# A Study Guide to an Antibody Interface: VH and VL Against a Metallophosphoesterase Family Protein

## The starting design and how it sits

The target is a metallophosphoesterase family protein from Vulcanisaeta; the sequence used may be one domain of it. Enzymes of this family typically use bound metal ions to cleave phosphate esters.

Target sequence: MVARILATADIHSPKYFPRFREAVKGLGRFDAIFIAGDLMKEGKIEGLKILINELKKLSDTIIAVPGNEEYDEVMPRARELDVIKWLDDDVIKLTINDVTLRIIGSKGSLERPTTWQLKHIPHITDTYRRRVEWLKKTINSSRELTILLMHYTPTFKTLQGEDQGFGRVLGGLGI

The binder is an antibody Fv, a heavy-chain variable domain (VH) paired with a light-chain variable domain (VL). Residues are numbered sequentially along each chain shown.

Starting design: VH: QVQLKESGPGLVAPSQSLSITCTVSGFPPTEYQVHWVRQPPGKGLEWLGVIFRSEKTYYNSALMSRLSINRDNSKSQVFLKLNSLQTDDTAIYYCARGASSDQFSMGYWGQGTLVTVSA VL: DIQMTQSPASLSASVGETVTITCRASENVGNKLAWYQHKQGKSPQLLVYNKLELLEGVPSRFSGSGSGTQFSLKINSLQPEDFGSYYCQHLYKIPPTFGGGTKLEIK

Predicted starting complex, target first:
């Protein structure tokens, strides 16, 4: 069986929304859409609403992780829209064409926090350390077919339909 | 050093309005969300509302018709106003800041101020 | 609004015991759950954020677990300073509602 999956990131809607819409023009529907963060520009929910209206035409299953533009204080409002399944250090199982996938979603970690993060996000280094520990444990907790969806490395391929059926993903983020 | 301190009227008559001031220090009030929470005597915590960095506000559904939150950035103050007071509005009132500038949370709390609504 | 049902409402335990407090959400809240300690005459204190993030200065004997609709706070080897009230709160949507609380008393 073949699954059609759209994978993308960094739309910064509305900034790159026209490029996204042109890129998906005429491609039909997808079994799932995975978005590796930065769906909206500067935490502005109106940009997310624009993107959601297009995403709904493309799939009933839309899974995303927050990126740099998805401010945690805005995310309760983003979740109220009830279109995107947001994975923020979280796991979901998804069945596509009788194949069950384990999707692990995280913003990820930089090897070092940025200067801005060190200045403005208390305990960011400890947050990154705990996230890496959680990711290692979660990845290793099962031999099921697993997709790792992350904003910070490794880079997720964005080519249509190419990367179905990921096996178990091993390794740490630049620790 | 992050600090929040509530100051309120102590005793207020029914039907009047309550005004509580949260004075903050150690952070710019324009960069953090501030929440209000209360605890009636013998009861649990009740979330009242939040003001975000953008000054957008959201309120407890049951109280939203009587409740307003505002901010004065020049004074580093956040205000809670509750109109049409009833005796069951008697509670300890707290303000709380997010743990970080973009984290939806209540990481730093004031000491609380008791407000008694009584004739 | 998402309702948070917390149990037990009250719990008696001795120093050195291990206790578990549970919290159930009326809707899936992912991992967006916080736990607070609230001692009489003091301010609430955030213990756990996003189930996984123990706040700085919080003893490692505290741990959160669960996801979706079912969550637990575990306190290993109770200390005298751990007695007080505990509250869960979801942080998933607005309004971020609290559970009814659990009063932890010394036996």
């Amino acid at each position: 069986m073949v699954a059609r999956i759209l994978a993308t990131a960094d739309i910064h809607s509305p900034k790159y929304f026209p490029r996204f819409r042109e890129a998906v023009k005429g491609l039909g529907r997808f079994d799932a859409i995975f978005i590796a963060g930065d769906l909206m520009k500067e935490g502005k929910i109106e940009g997310l609403k624009i993107l959601i209206n297009e995403l709904k035409k493309l799939s009933d299953t839309i899974i995303a992780v927050p990126g740099n533009e998805e401010y945690d204080e805005v995310m309760p409002r983003a979740r109220e829209l009830d279109v995107i399944k947001w994975l923020d250090d979280d796991v979901i199982k998804l069945t596509i064409n009788d194949v069950t996938l384990r999707i692990i979603g995280s913003k990820g970690s930089l090897e070092r926090p940025t200067t801005w993060q060190l200045k403005h996000i208390p305990h960011i280094t400890d947050t990154y350390r705990r996230r890496v520990e959680w990711l290692k444990k979660t990845i290793n907790s099962s031999r099921e077919l697993t997709i790792l969806l992350m904003h910070y490395t490794p880079t997720f391929k964005t080519l249509q339909g190419e990367d179905q059926g990921f096996g178990r993903v091993l390794g740490g983020l630049g620790i | 050093q992050v600090q929040l301190k509530e100051s309120g009227p102590g005793l207020v008559a029914p039907s009047q309005s309550l005004s509580i001031t949260c004075t903050v220090s150690g952070f710019p009030p324009t960069e953090y969300q501030v929440h209000w929470v209360r605890q009636p005597p013998g009861k649990g915590l009740e979330w009242l509302g939040v003001i975000f960095r953008s000054e957008k506000t959201y309120y407890n559904s049951a109280l939203m018709s009587r409740l307003s939150i505002n901010r004065d950035n020049s004074k580093s103050q956040v205000f809670l106003k509750l109109n049409s007071l009833q005796t069951d509005d008697t509670a300890i009132y707290y303000c709380a800041r997010g743990a970080s500038s973009d984290q939806f949370s209540m990481g730093y709390w004031g000491q609380g101020t008791l407000v008694t609504v009584s004739a | 609004d998402i309702q948070m049902t917390q149990s037990p409402a009250s719990l008696s335990a001795s120093v050195g015991e291990t206790v578990t407090i549970t919290c159930r959400a009326s809707e899936n809240v992912g991992n967006k759950l916080a736990w607070y300690q609230h001692k009489q005459g003091k301010s609430p204190q955030l213990l756990v954020y996003n189930k996984l993030e123990l706040l700085e200065g919080v003893p490692s004997r505290f741990s959160g677990s669960g996801s979706g609709t079912q969550f637990s706070l575990k306190i290993n080897s109770l200390q005298p300073e751990d007695f007080g009230s505990y509250y869960c709160q979801h942080l998933y949507k607005i309004p971020p509602t609290f559970g009814g609380g659990t009063k932890l008393e010394i036996k």

The structures and the binding outcomes below are all computed, read from models of the complex and never measured. Whether any of these designs really binds is unknown.

In the starting model, both chains sit over a target helix containing E73, P76, R77 and E80, and over the nearby acidic stretch D88 to D90. From VH, F52 and R53 in CDR-H2 rest on target E73, Y58 covers R77, and F104 in CDR-H3 lies against D72 and P76. From VL, K32 in CDR-L1 forms salt bridges with D72 and D88. In CDR-L3, Y92 lies on R79, K93 pairs with D82, and I94 sits against P76.

Each mutant below is built on the running best, which at first is the starting design. Try to answer each question before reading on.

## CDR-H2 and the tip of CDR-L3

In which direction does VH K56D push binding? K56 is in CDR-H2 and has no steady contact with the target.

Result: Upward, by prediction. The mutant becomes the running best, so D56 is carried forward. D56 now forms a salt bridge with target R77, and VH F52 extends onto R77 as well. VL N31 loses its hydrogen bonds to the backbone of D88 and D89. The likely reason for the gain is charge: an acidic side chain suits a basic arginine, where lysine had no partner.

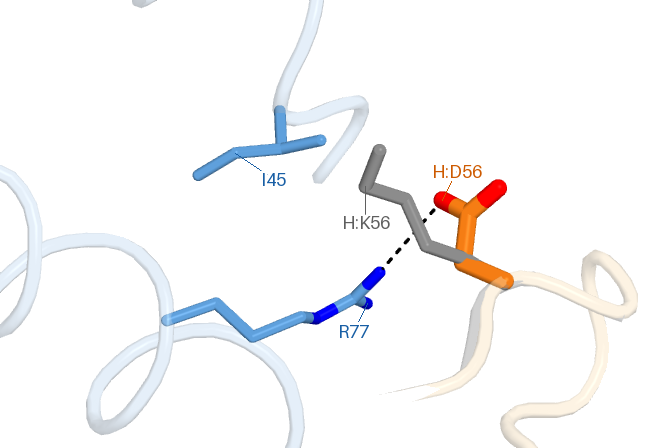
Close-up of VH K56D, with the old side chain gray, the new one orange and target residues I45 and R77 blue; the old binder is laid onto the new pose. These views use one predicted model apiece and draw its polar contacts as dashes; the text goes by what most predictions agree on, which may be fewer bonds.

Quick question: do VH R53Y and VL I94Y, made together, make the binder bind the target better? R53 forms a salt bridge with target E73, while I94 packs against P76, R77 and E80.

Result: No, the model predicts worse binding, and the running best stays as it was. Y53 keeps a hydrogen bond to E73, and Y94 reaches the backbone of E73 while still touching P76. But the binder shifts on the target, and both D56's salt bridge with R77 and F52's contact there disappear. Losing that charge pair probably hurts, though the mutant cannot say which tyrosine is responsible.

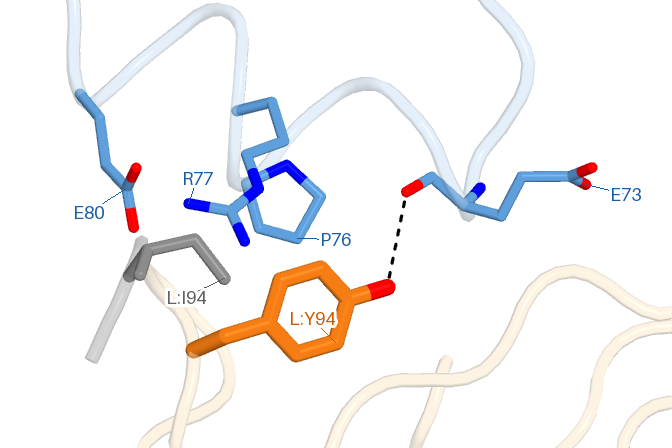
Close-up of VL I94Y, with target residues E73, P76, R77 and E80 drawn.

Predict the consequence of VH E55G plus VH Y58H for target engagement. E55 has no steady contact; Y58 packs on target R77.

Result: Probably stronger engagement. Both mutations are carried forward in a new running best. G55 still touches nothing steadily, and H58 still covers R77. The visible change is at their neighbor R53, whose backbone gains a hydrogen bond to E73 while its side chain lies against the same residue. The contacts do not show which mutation brings the benefit.

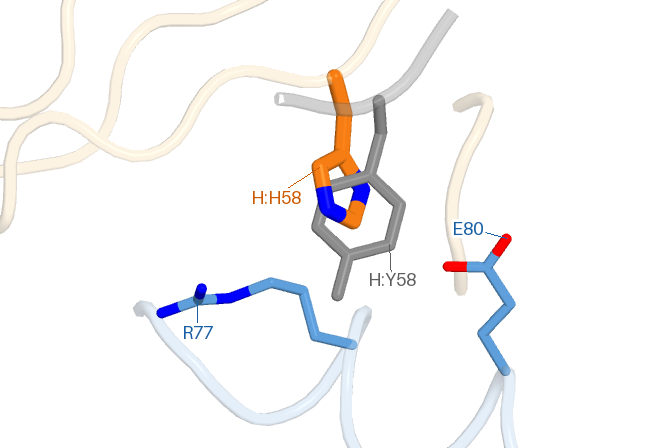
Close-up of VH Y58H, with target residues R77 and E80 drawn.

## CDR-L1 and CDR-L3

Please excuse the basic question, but what do VL G30N and VL I94L together do to affinity for the target? G30, in CDR-L1, only grazes target D90. I94 packs on P76.

Result: The pair is predicted to raise it, and both mutations join the running best. The N30 side chain forms a hydrogen bond to the backbone of D88. L94 spreads over P76, R77 and E80, and its backbone pairs with that of P76. Elsewhere, VH H58 moves from R77 to E80, and VL K32 gives up its packing on R79 and D88. A plausible reason is that asparagine offers a polar group that glycine lacks, but the separate shares of the two mutations are unknown.

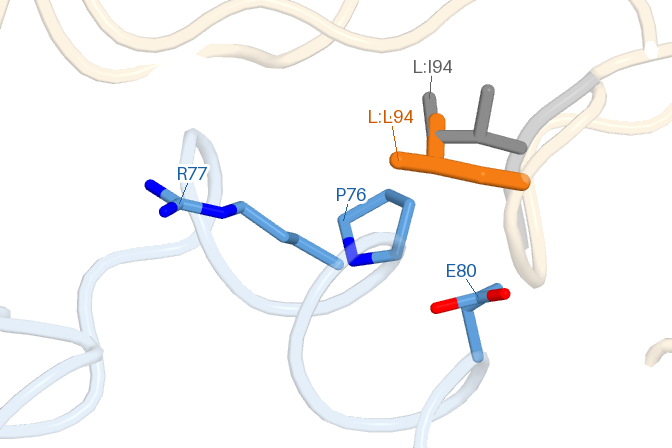
Close-up of VL I94L, with target residues P76, R77 and E80 drawn.

## CDR-H2, CDR-H3 and CDR-L2

In which direction do VH F52Y and VL E53F push binding? F52 packs on target E73 and R77. E53, in CDR-L2, has no steady contact.

Result: Sharply downward, by prediction; the running best is unchanged. The model does not place this mutant with enough confidence for its new contacts to be read, so they offer no explanation, and the pair cannot be separated here.

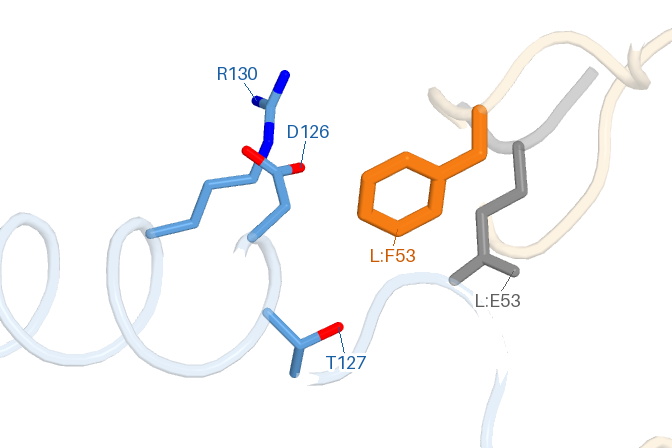
Close-up of VL E53F, with target residues D126, T127 and R130 drawn.

Quick question: does the binder bind the target better with VH F52Y and VH Q103P? F52 again covers E73 and R77, while Q103, in CDR-H3, lies only at the fringe of D72 and E73.

Result: No, it is predicted to bind far worse, and the running best stands. Y52 keeps R77 but no longer rests on E73, whereas P103 does. The backbone hydrogen bond from R53 to E73 is lost, as are D56's packing on R77 and H58's on E80. Tyrosine's added hydroxyl may suit this spot less well than plain phenylalanine, but Q103P could account for some of the loss.

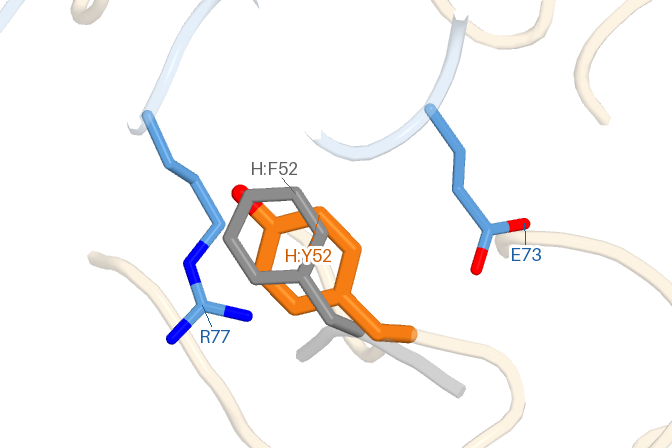
Close-up of VH F52Y, with target residues E73 and R77 drawn.

Predict the consequence of VH S101G plus VL E53F for target engagement. S101, in CDR-H3, comes only marginally near target E73, and E53 still has no steady contact.

Result: Probably much weaker engagement, so neither mutation is kept. Once more the modelled placement is too uncertain for either new residue's contacts to be trusted, and the cause stays open.

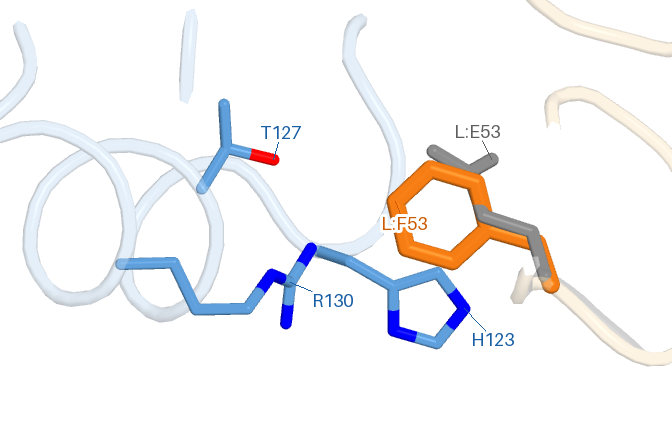
Close-up of VL E53F, laid onto the earlier design's pose, with target residues H123, T127 and R130 drawn.

Please excuse the basic question, but what does VH S101G do to affinity for the target when made alone? S101 has only that marginal approach to E73.

Result: The prediction is that it leaves affinity about the same, and the running best is retained. G101 sits just as loosely near E73. Removing a small side chain that does little at the interface would be expected to change little.

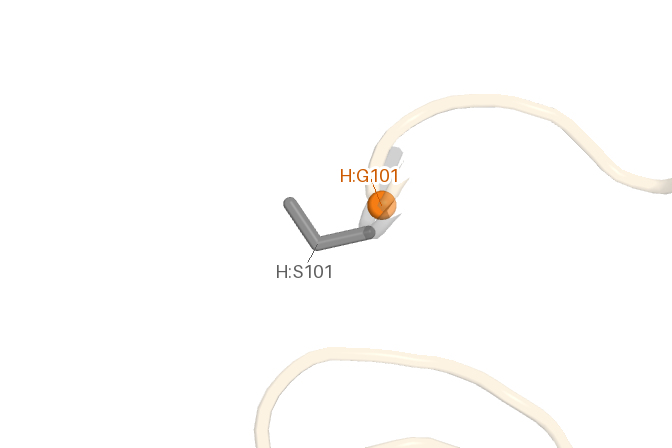
Close-up of VH S101G, with no target residue close enough to be drawn.

## CDR-L3, CDR-H3 and CDR-L2

In which direction does VL Y92R push binding? Y92 lies on target R79, and its backbone hydrogen-bonds to the same residue.

Result: Downward, by prediction; Y92 stays in the running best. R92 keeps both the packing and the backbone hydrogen bond, and new contacts appear elsewhere, including a salt bridge between VL E53 and target R130. They do not rescue the mutant. The likely problem is like charge: R92 places a second positive group beside R79, where tyrosine is neutral and aromatic.

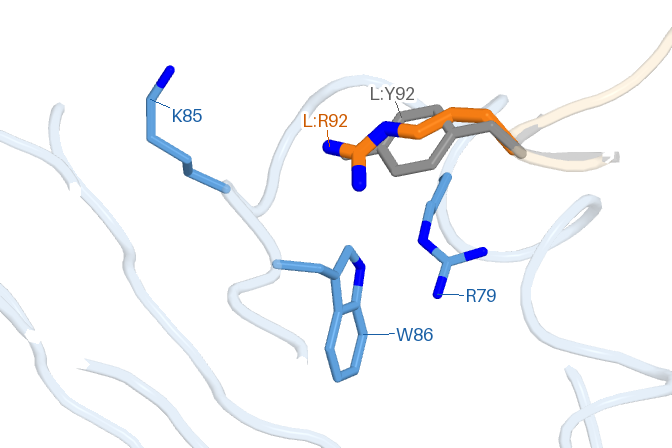
Close-up of VL Y92R, with target residues R79, K85 and W86 drawn.

Quick question: does VH Q103P, by itself, make the binder bind the target better? Q103 makes only slight contact with D72 and E73.

Result: No, the model has it binding worse, and the running best holds. P103 packs on E73, but two hydrogen bonds to E73 vanish: one from the backbone of R53 and one between the backbones of D102 and E73. The new packing probably does not repay those polar losses.

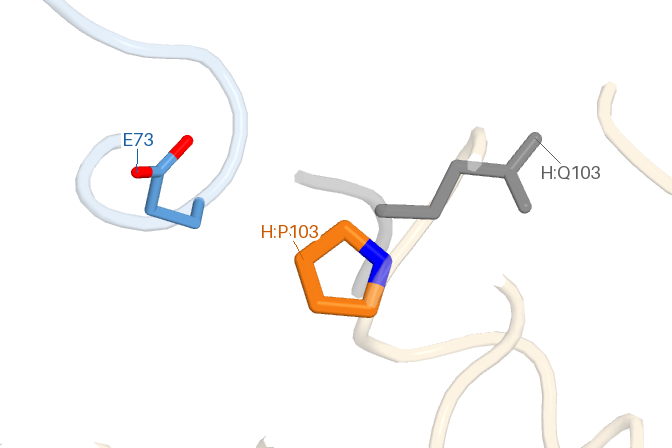
Close-up of VH Q103P, with the old binder laid onto the new pose and target residue E73 drawn.

Predict the consequence of VL E53F alone for target engagement. E53 has no steady contact in the running best.

Result: Probably much weaker engagement, and E53 remains. Yet F53 packs on target H123, D126, T127 and R130, L52 reaches R130, and Y49 hydrogen-bonds to the backbone of P122. The only listed loss is the backbone hydrogen bond from VH R53 to E73. The contacts do not explain so large a drop; more contact is simply not the same as better predicted binding.

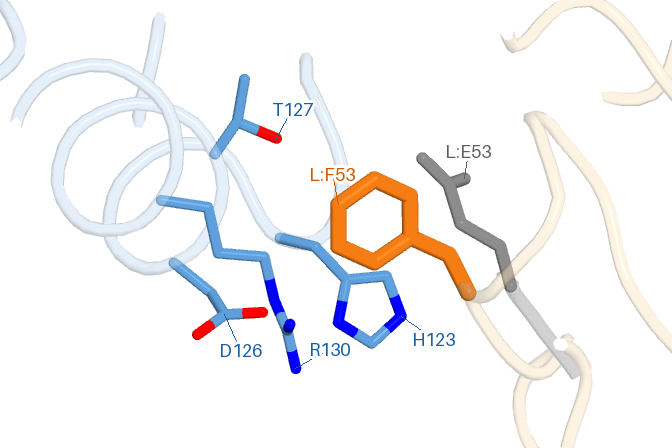
Close-up of VL E53F, with target residues H123, D126, T127 and R130 drawn.

## CDR-L3 with CDR-H3, CDR-H2 and CDR-L1

Please excuse the basic question, but what do VH S101G and VL L94Y together do to affinity for the target? S101 is barely engaged; L94 covers P76, R77 and E80 and pairs with P76 through its backbone.

Result: They are predicted to reduce it greatly, so the running best is unchanged. Y94 still packs on P76 and R77, but its backbone now bonds to E80 instead of P76. The binder shifts, and D56 loses its salt bridge with R77. Since S101G alone changes little, L94Y is the likelier source; the bulkier, more polar tyrosine may fit less well than leucine.

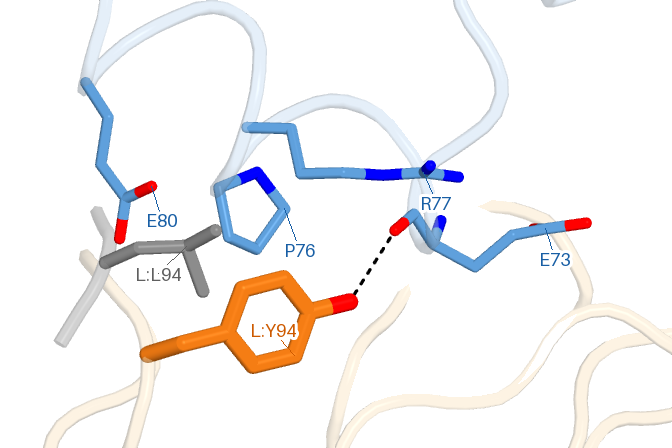
Close-up of VL L94Y, with target residues E73, P76, R77 and E80 drawn.

In which direction do VH F52L and VL L94K push binding? F52 packs on E73 and R77, and L94 makes the contacts just described.

Result: Strongly downward, by prediction, leaving the running best in place. L52 keeps E73 but not R77. K94 retains the backbone pairing with P76 and gains a salt bridge with E80, yet its positive charge also sits near R77. D56's salt bridge with R77 is gone. That unfavorable charge near R77 may contribute, as may the loss of F52's aromatic ring; the mutant does not separate them.

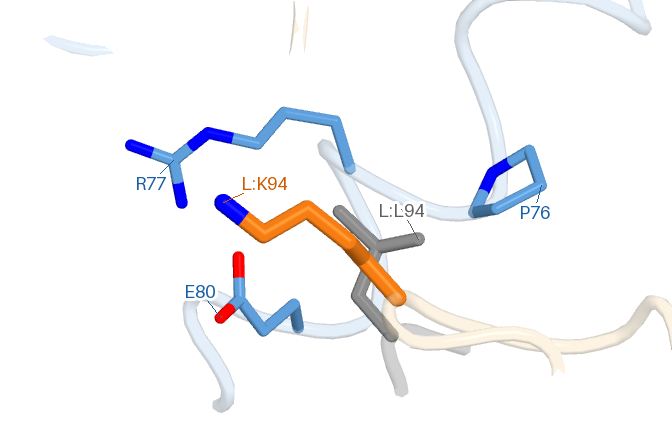
Close-up of VL L94K, with target residues P76, R77 and E80 drawn.

Quick question: do VL K32Y and VL K93N make the binder bind the target better? K32 forms a salt bridge with D88, though it also sits near the like-charged R79. K93 forms a salt bridge with D82 and packs on R79 and E80.

Result: No, weaker binding is predicted, and the running best stays. Y32 hydrogen-bonds to D88, and N93 to E80, but both original salt bridges are lost. L94 also loses its backbone pairing with P76. VL K51 picks up a new salt bridge with D88, without recovering the loss. Two neutral side chains probably serve these acidic residues less well than two lysines, although the shares are unknown.

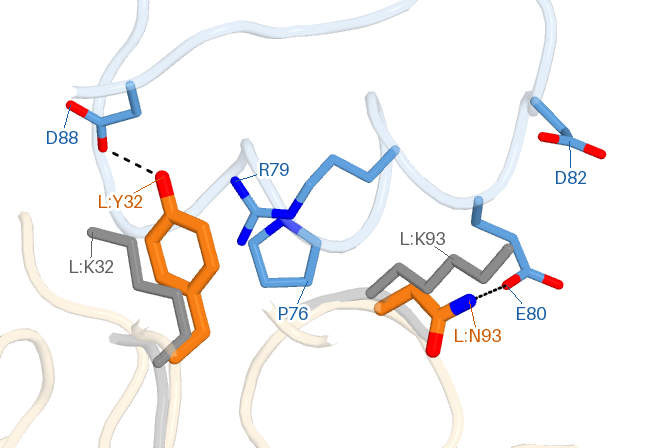
Close-up of VL K93N and VL K32Y, with target residues P76, R79, E80, D82 and D88 drawn.

## The overall best design

The last running best is the overall best: the starting design with VH E55G, K56D and Y58H and VL G30N and I94L. It is predicted to bind far better than the start.

Final design: VH: QVQLKESGPGLVAPSQSLSITCTVSGFPPTEYQVHWVRQPPGKGLEWLGVIFRSGDTHYNSALMSRLSINRDNSKSQVFLKLNSLQTDDTAIYYCARGASSDQFSMGYWGQGTLVTVSA VL: DIQMTQSPASLSASVGETVTITCRASENVNNKLAWYQHKQGKSPQLLVYNKLELLEGVPSRFSGSGSGTQFSLKINSLQPEDFGSYYCQHLYKLPPTFGGGTKLEIK

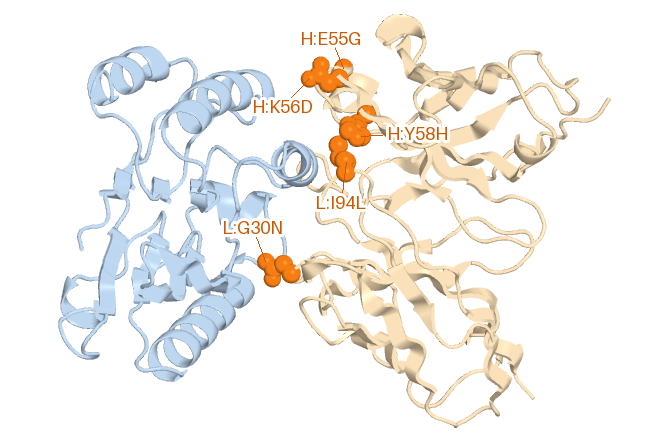
The whole final complex, with the target pale blue, the binder pale orange, and side chains that differ from the start shown as orange spheres.

## What this target wants from a binder

The predictions favor matching the charges on the target's surface. R77 wants an acidic partner, which VH D56 supplies; D88 and D82 favor the basic VL K32 and K93. Beside R79, the neutral aromatic Y92 is preferred to arginine.

They also favor phenylalanine at VH 52, over E73 and R77. Every replacement there does far worse, though always alongside another mutation. At VL 94, leucine over P76, R77 and E80 looks best, while tyrosine and lysine appear only in losing pairs. VL N30 accompanies a gain by reaching the backbone of D88, but its own share is untested.

VH Q103 is better not replaced by proline, while S101 tolerates glycine. Above all, the predictions warn against phenylalanine at VL 53, despite the contacts it adds. A new contact is worth little if it disturbs the charge pairs and backbone hydrogen bonds around E73, P76 and R77.